Client: My target is a BON domain-containing protein from Streptomyces.

Target sequence: MPAPNSAPRIVSRADLLKVFLRTDEELATEIRRTVVERLFPLSHEAVKVTVTEGIATLTGQVRDSHLLGMAERLTHSVEGIVQVHCQLETPTSP

Starting binder: SRIEELRRELFSELEDTFDEMDEIVEREKGRSPEEIERRFSRIARRAAKFIRRKVEEFEREEGGREEVRFMARSLLRTIRSIKLILFRRFLRSQ

Predicted complex (target, then binder):
Amino acid sequence: MPAPNSAPRIVSRADLLKVFLRTDEELATEIRRTVVERLFPLSHEAVKVTVTEGIATLTGQVRDSHLLGMAERLTHSVEGIVQVHCQLETPTSP
Amino acid sequence: SRIEELRRELFSELEDTFDEMDEIVEREKGRSPEEIERRFSRIARRAAKFIRRKVEEFEREEGGREEVRFMARSLLRTIRSIKLILFRRFLRSQ
């Protein structure tokens, strides 16, 4: 994980491409760790994150729907994500 | 209800927190990372203090409620995600 004040290194053209060409799985991992696990700590294992060509889809069930909007906003703010389909649901009480 | 009114106030503060940091990312490119991290920390602390103060006020008037305490903890975790994600976006926008 990069620190905010890490020393810069000399950047090649290949290094720049790596920054702009993060894989879909790298993006999905970031979304899981920085959005889903933090916003839904009791439900995160019931949430599936997939990314395809920069389009993130979140599915599954969470206990509380009040943070769904913020989860979508935060996911959209991850660099490299161009669209978010937030399909998280809250189960009906038994 | 009193819980719904509290929720609206706290979530409005959460959205304002996101908006304030997002505006900094969009309009203050070129600032040092250390300066931006300090500003994000101040914004996050202010939001957390607001949340704690409103919850304490609610509990003085209505008594302790586990639903309110859970909501407050969730919002405090969410503030941390907002800061993390938007600070990373700031670093990548340099």

Consultant: All structures and binding outcomes here are computed, and none have been measured.

Client: What does F87D do to the binder?

Consultant: It is expected to enhance affinity. Position 87, in helix 3, has no steady target contact as phenylalanine or aspartate. The binder's Glu15 newly packs on target Met70, but the link is unclear. This candidate becomes the parent sequence.

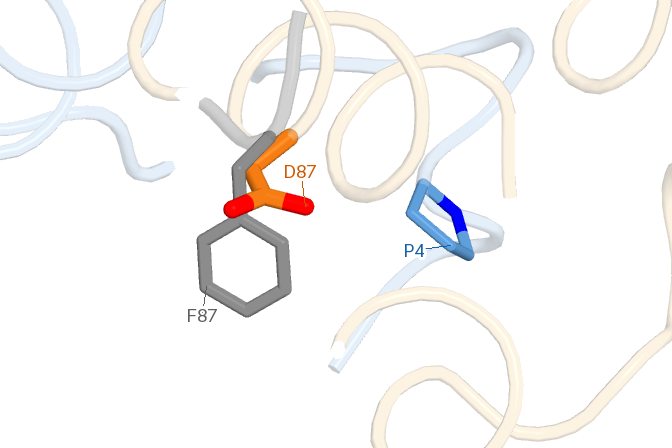
F87D near target Pro4, with the old side chain gray, the new one orange and target residues blue. Throughout, dashed lines are the polar contacts of just the one model drawn; only those that persist from model to model count as bonds in the text.

Client: What about F18I?

Consultant: Predicted affinity falls sharply. Phe18, in helix 1, lies against target Met70, Arg73 and Leu74, and with isoleucine no reliable complex emerges. A shorter, branched side chain probably cannot cover that patch as the ring does.

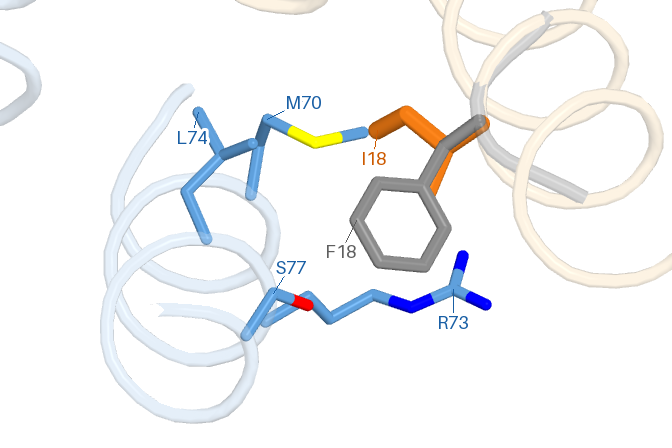
F18I overlaid on the parent's pose, with target Met70, Arg73, Leu74 and Ser77.

Client: And T78M, in helix 3?

Consultant: It ranks far worse. Thr78 rests on target Leu39. Methionine keeps that contact and reaches target Met70, but the binder's Leu14 loses its own contact there, suggesting that the longer side chain crowds an occupied space.

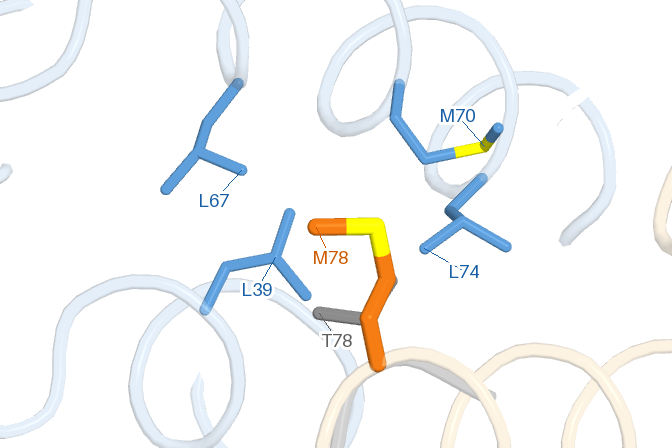
T78M with target Leu39, Leu67, Met70 and Leu74.

Client: How does F70I fare?

Consultant: The modelled interface deteriorates. The binder's Phe70, in helix 3, packs against target Leu42, whereas isoleucine finds no lasting partner. That loss may contribute, without showing that the contact is essential.

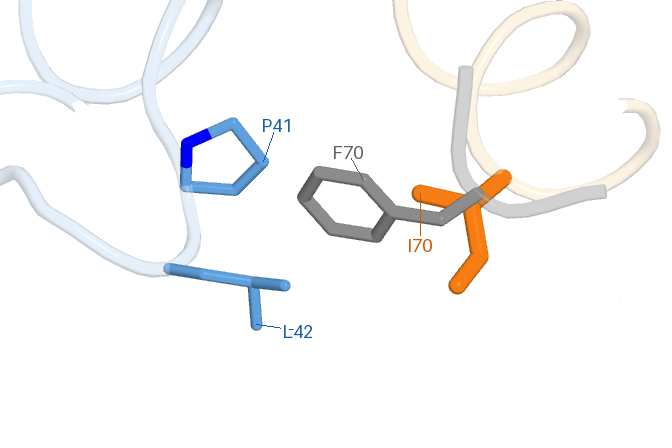
F70I beside target Pro41 and Leu42.

Client: Suppose we take E15D+F18Y?

Consultant: The pair is expected to reduce affinity. Asp15 preserves the salt bridge to target Arg73 but gives up glutamate's packing on Met70. Tyr18 retains the ring's contacts and adds a hydrogen bond to target Ser77. Either mutation could be responsible.

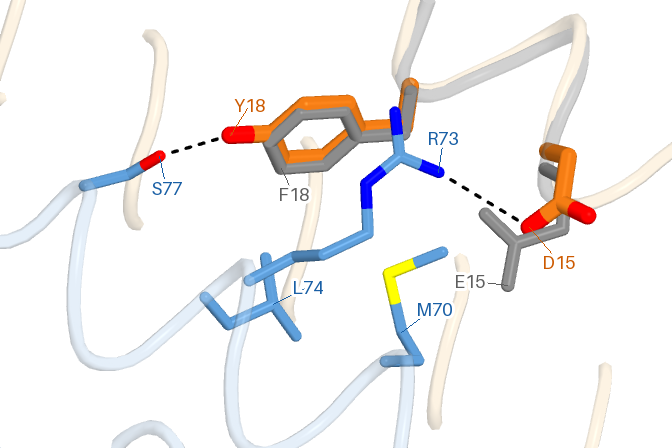
E15D+F18Y with target Met70, Arg73, Leu74 and Ser77.

Client: What happens with F18S?

Consultant: It ranks much worse, and the binder's placement becomes uncertain. Small, polar serine offers little to replace the ring on target Met70, Arg73 and Leu74. Together with isoleucine, it suggests this spot needs a broad hydrophobic surface.

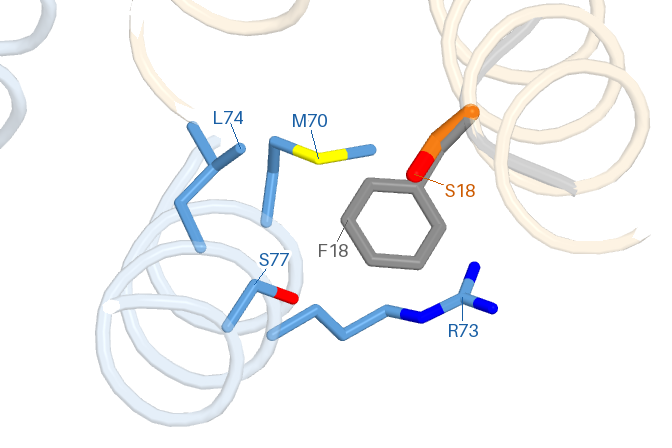
F18S superimposed on the parent's pose, with target Met70, Arg73, Leu74 and Ser77.

Client: How about S81A?

Consultant: Predicted affinity rises. Ser81, in helix 3, hydrogen-bonds to the backbone of target Thr34 and touches Arg38; alanine keeps only the Arg38 contact. The binder's Arg89 gains a hydrogen bond to the target's Ser77 backbone, while Ile85 leaves target Val78 and Arg80 no longer sits near the like charge of target Arg38. Alanine favors helices and may let this one settle better. The parent sequence now carries F87D+S81A.

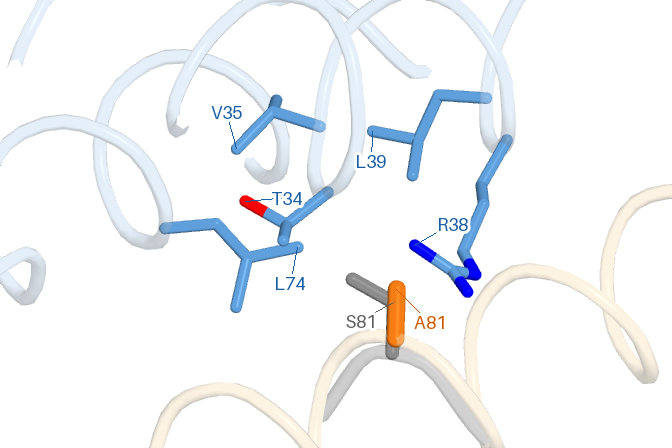
S81A among target Thr34, Val35, Arg38, Leu39 and Leu74.

Client: Where does E15M leave us?

Consultant: With a far worse ranking and no dependable docking arrangement. Glu15 forms a salt bridge with target Arg73. Methionine is similar in length but uncharged, so the negative charge appears to matter.

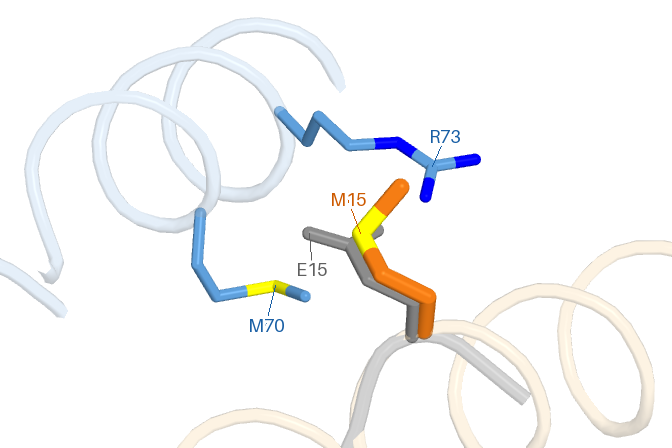
E15M placed on the parent's pose, with target Met70 and Arg73.

Client: What is the prediction for L75K+I82F?

Consultant: Expected affinity drops steeply, and the complex cannot be modelled with confidence. In helix 3, Leu75 only grazes target Leu67, while Ile82 sits on Met70 and Leu74. A ring may overfill that space, or lysine's charge may be unwelcome; this candidate cannot separate the two.

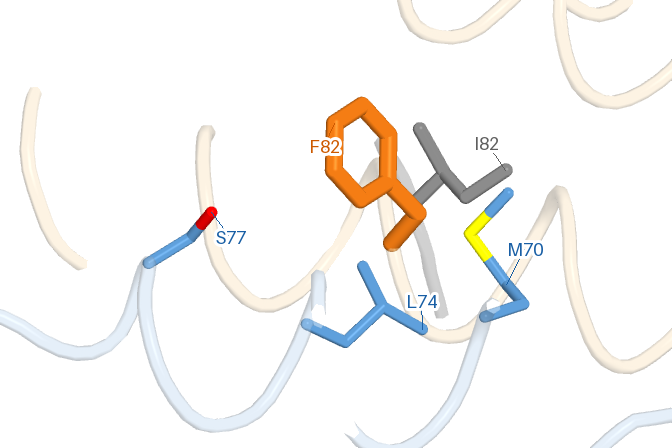
I82F from this pair, overlaid on the parent's pose with target Met70, Leu74 and Ser77.

Client: And I85V?

Consultant: Predicted affinity is essentially unchanged. Ile85, in helix 3, touches target Thr34, Leu74 and Ser77. Valine, one carbon smaller, lets go of Thr34 alone, so that contact seems dispensable. The parent sequence keeps isoleucine.

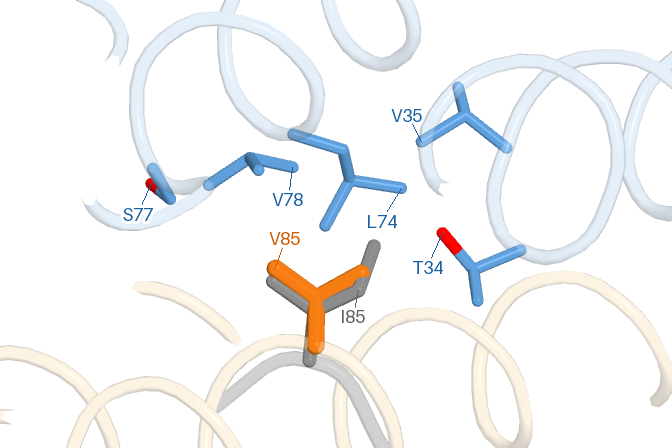
I85V with target Thr34, Val35, Leu74, Ser77 and Val78.

Client: What comes of R7E+F18Y?

Consultant: The modelled interface deteriorates badly. Glu7, in helix 1, still hydrogen-bonds to target His66 but lacks arginine's packing against it. Tyr18 again bonds to target Ser77, while the binder's Arg89 loses its bond to that residue's backbone. Both tyrosine candidates rank worse, but each carries another mutation, so tyrosine's share is unknown.

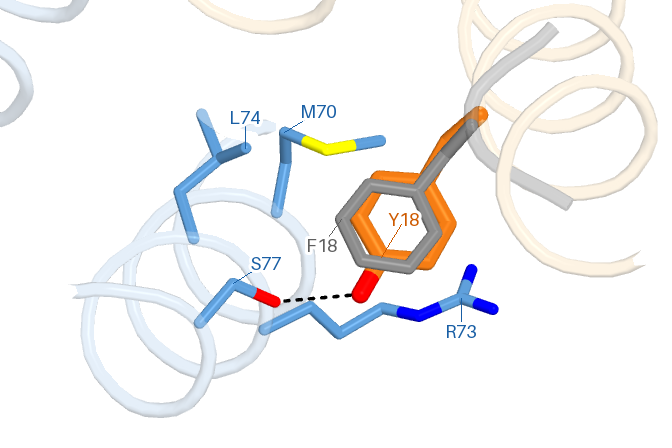
F18Y from this pair, with target Met70, Arg73, Leu74 and Ser77.

Client: What does L84W give?

Consultant: A large fall in predicted affinity. Leu84, in helix 3, packs on target Thr34, whereas tryptophan merely brushes Arg38. The binder's Ile85 also loses Thr34, and Arg88 loses its salt bridge to target Glu30. The bulky ring probably disturbs this stretch, and a new hydrogen bond from binder Glu4 to target His66 does not compensate.

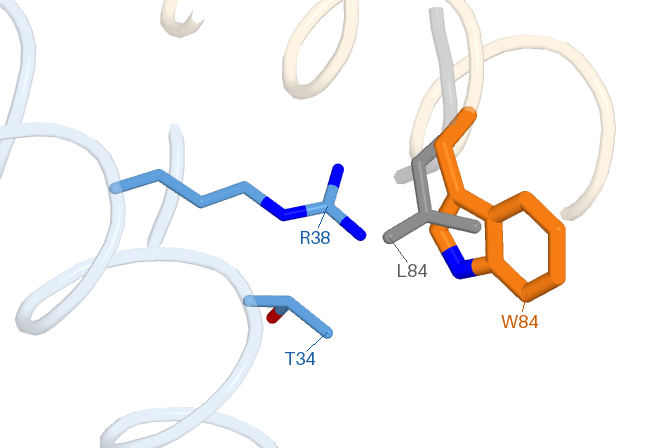
L84W beside target Thr34 and Arg38.

Client: How does R77A+L86V compare?

Consultant: It ranks far worse, with no trustworthy binding position. The binder's Arg77 hydrogen-bonds to the backbone of target Arg38 and lies against Pro41, while Leu86, also in helix 3, hardly meets target Ser77. Losing arginine's reach is a plausible cause, but valine is also a poorer helix former than leucine.

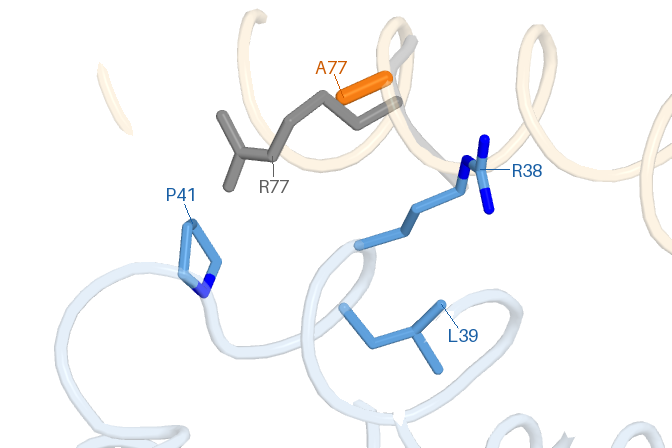
R77A from this pair, laid onto the parent's pose with target Arg38, Leu39 and Pro41.

Client: What about E15S?

Consultant: It is expected to reduce affinity greatly. Serine trades the salt bridge with target Arg73 for a hydrogen bond. As with methionine, a neutral side chain seems a poor substitute for the carboxylate.

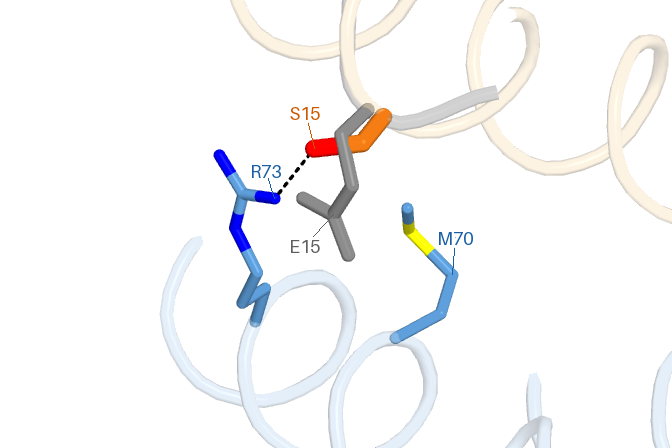
E15S with target Met70 and Arg73.

Client: And D19E?

Consultant: Predicted affinity falls a long way. Asp19, in helix 1, forms a salt bridge with target Arg73, and so does glutamate, so the contacts do not explain the drop. The extra length may suit the geometry less well.

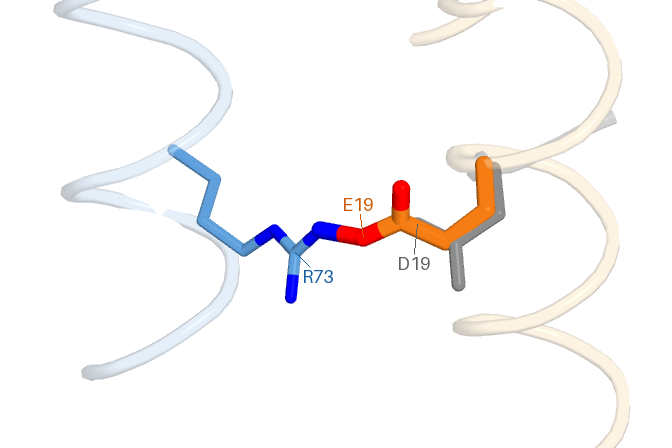
D19E facing target Arg73.

Client: How does F11Y+I82F turn out?

Consultant: Its ranking is much worse, and no convincing complex forms. In the parent sequence, Phe11 of helix 1 packs on target His66 and Leu67, and Ile82 on Met70 and Leu74. Both candidates containing I82F behave this way, which makes crowding there a suspect, though it is never tested alone.

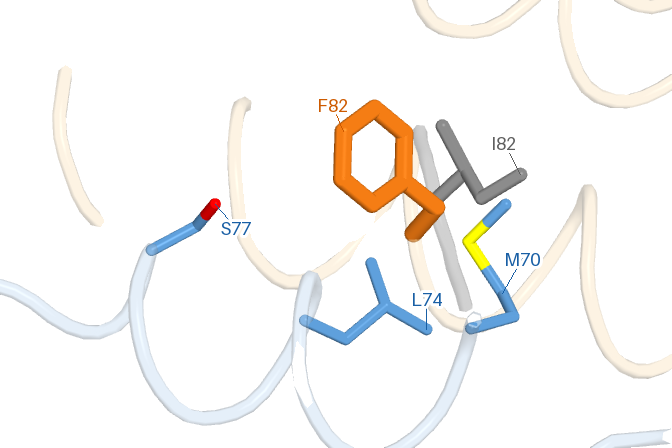
I82F from this pair, superimposed on the parent's pose with target Met70, Leu74 and Ser77.

Client: What do you make of F11H+F70E?

Consultant: The modelled interface improves. His11 stays against target His66 but releases Leu67, and Glu70 gives up phenylalanine's contact with target Leu42 without finding another. The contacts do not account for the gain, and neither mutation can take the credit alone. Since isoleucine also loses Leu42 yet ranks worse, that contact cannot be the whole story at position 70. Both mutations join the parent sequence.

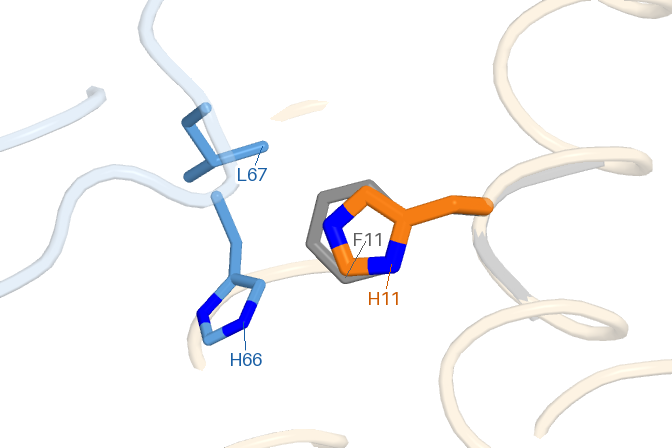
F11H from this pair, with target His66 and Leu67.

Client: What is the effect of E4R?

Consultant: Affinity is predicted to fall. Glu4, early in helix 1, just skims target His66, and arginine makes no stable contact. So slight a contact explains little, though a positive charge near a helix's start can oppose its dipole.

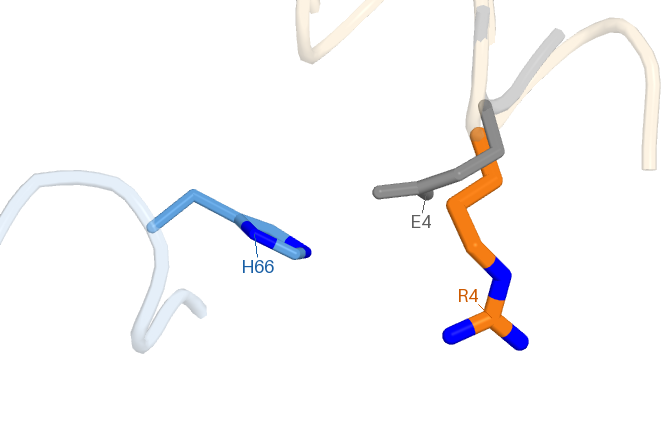
E4R near target His66.

Client: And R7K+R92H?

Consultant: That candidate ranks far worse. Lys7 loses arginine's packing on target His66 and only brushes Asp64. At the end of helix 3, His92 escapes the like charge of target Arg22, keeps Glu79 and picks up Phe20, but forfeits the salt bridge to Glu30. Binder Ser74 gains a hydrogen bond to the target's Leu39 backbone, and Ile85 regains target Val78. The losses presumably outweigh these gains, though neither mutation is isolated.

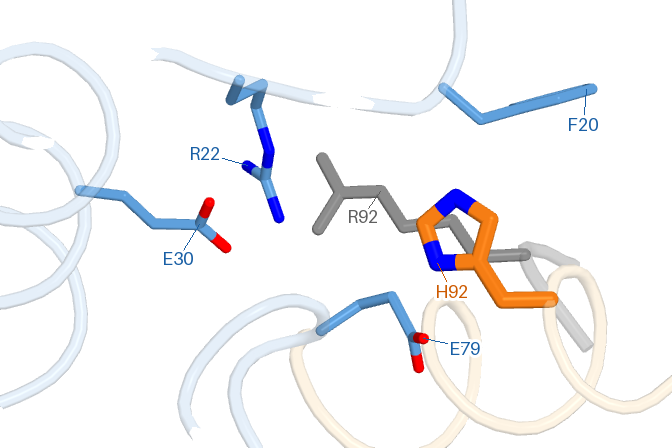
R92H from this pair, with target Phe20, Arg22, Glu30 and Glu79.

Client: Which design comes out best overall?

Consultant: The one carrying F11H+F70E+S81A+F87D. It ranks far better than the starting binder, and its interface is predicted with confidence.

Final sequence: SRIEELRRELHSELEDTFDEMDEIVEREKGRSPEEIERRFSRIARRAAKFIRRKVEEFEREEGGREEVREMARSLLRTIRAIKLILDRRFLRSQ

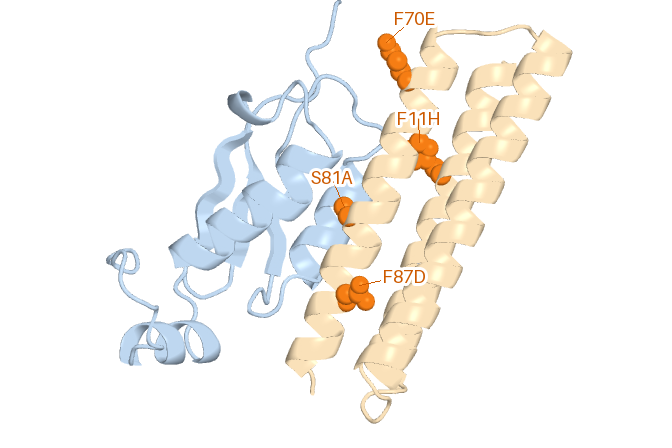
The whole final complex, with the target pale blue, the binder pale orange and side chains differing from the start as orange spheres.

Client: So what does this target want from a binder?

Consultant: The predictions favor close hydrophobic packing on target Met70 and Leu74, supplied by the binder's Leu14, Phe18 and Ile82, with phenylalanine preferred at 18. Target Arg73 calls for acidic partners, specifically Glu15 and Asp19, while target His66 is met by Arg7 and His11.

Along helix 3, they favor modest side chains: Thr78 on target Leu39, Ala81 on Arg38, Leu84 on Thr34, and isoleucine or valine at 85 on Leu74 and Ser77. Arginines flank this stretch. The binder's Arg77 reaches the target's Arg38 backbone, Arg88 and Arg92 pair with target Glu30, and Arg89 engages the target's Ser77 backbone and Glu79. Away from steady contact, aspartate suits position 87, and glutamate at 70 is favored in combination with His11.

The predictions argue against shrinking Phe18, neutralizing Glu15, lengthening Asp19, placing arginine at 4, or adding bulk at 78, 84 and probably 82. Replacing the arginines at 7, 77 or 92 also looks risky, although that evidence comes only from paired mutations.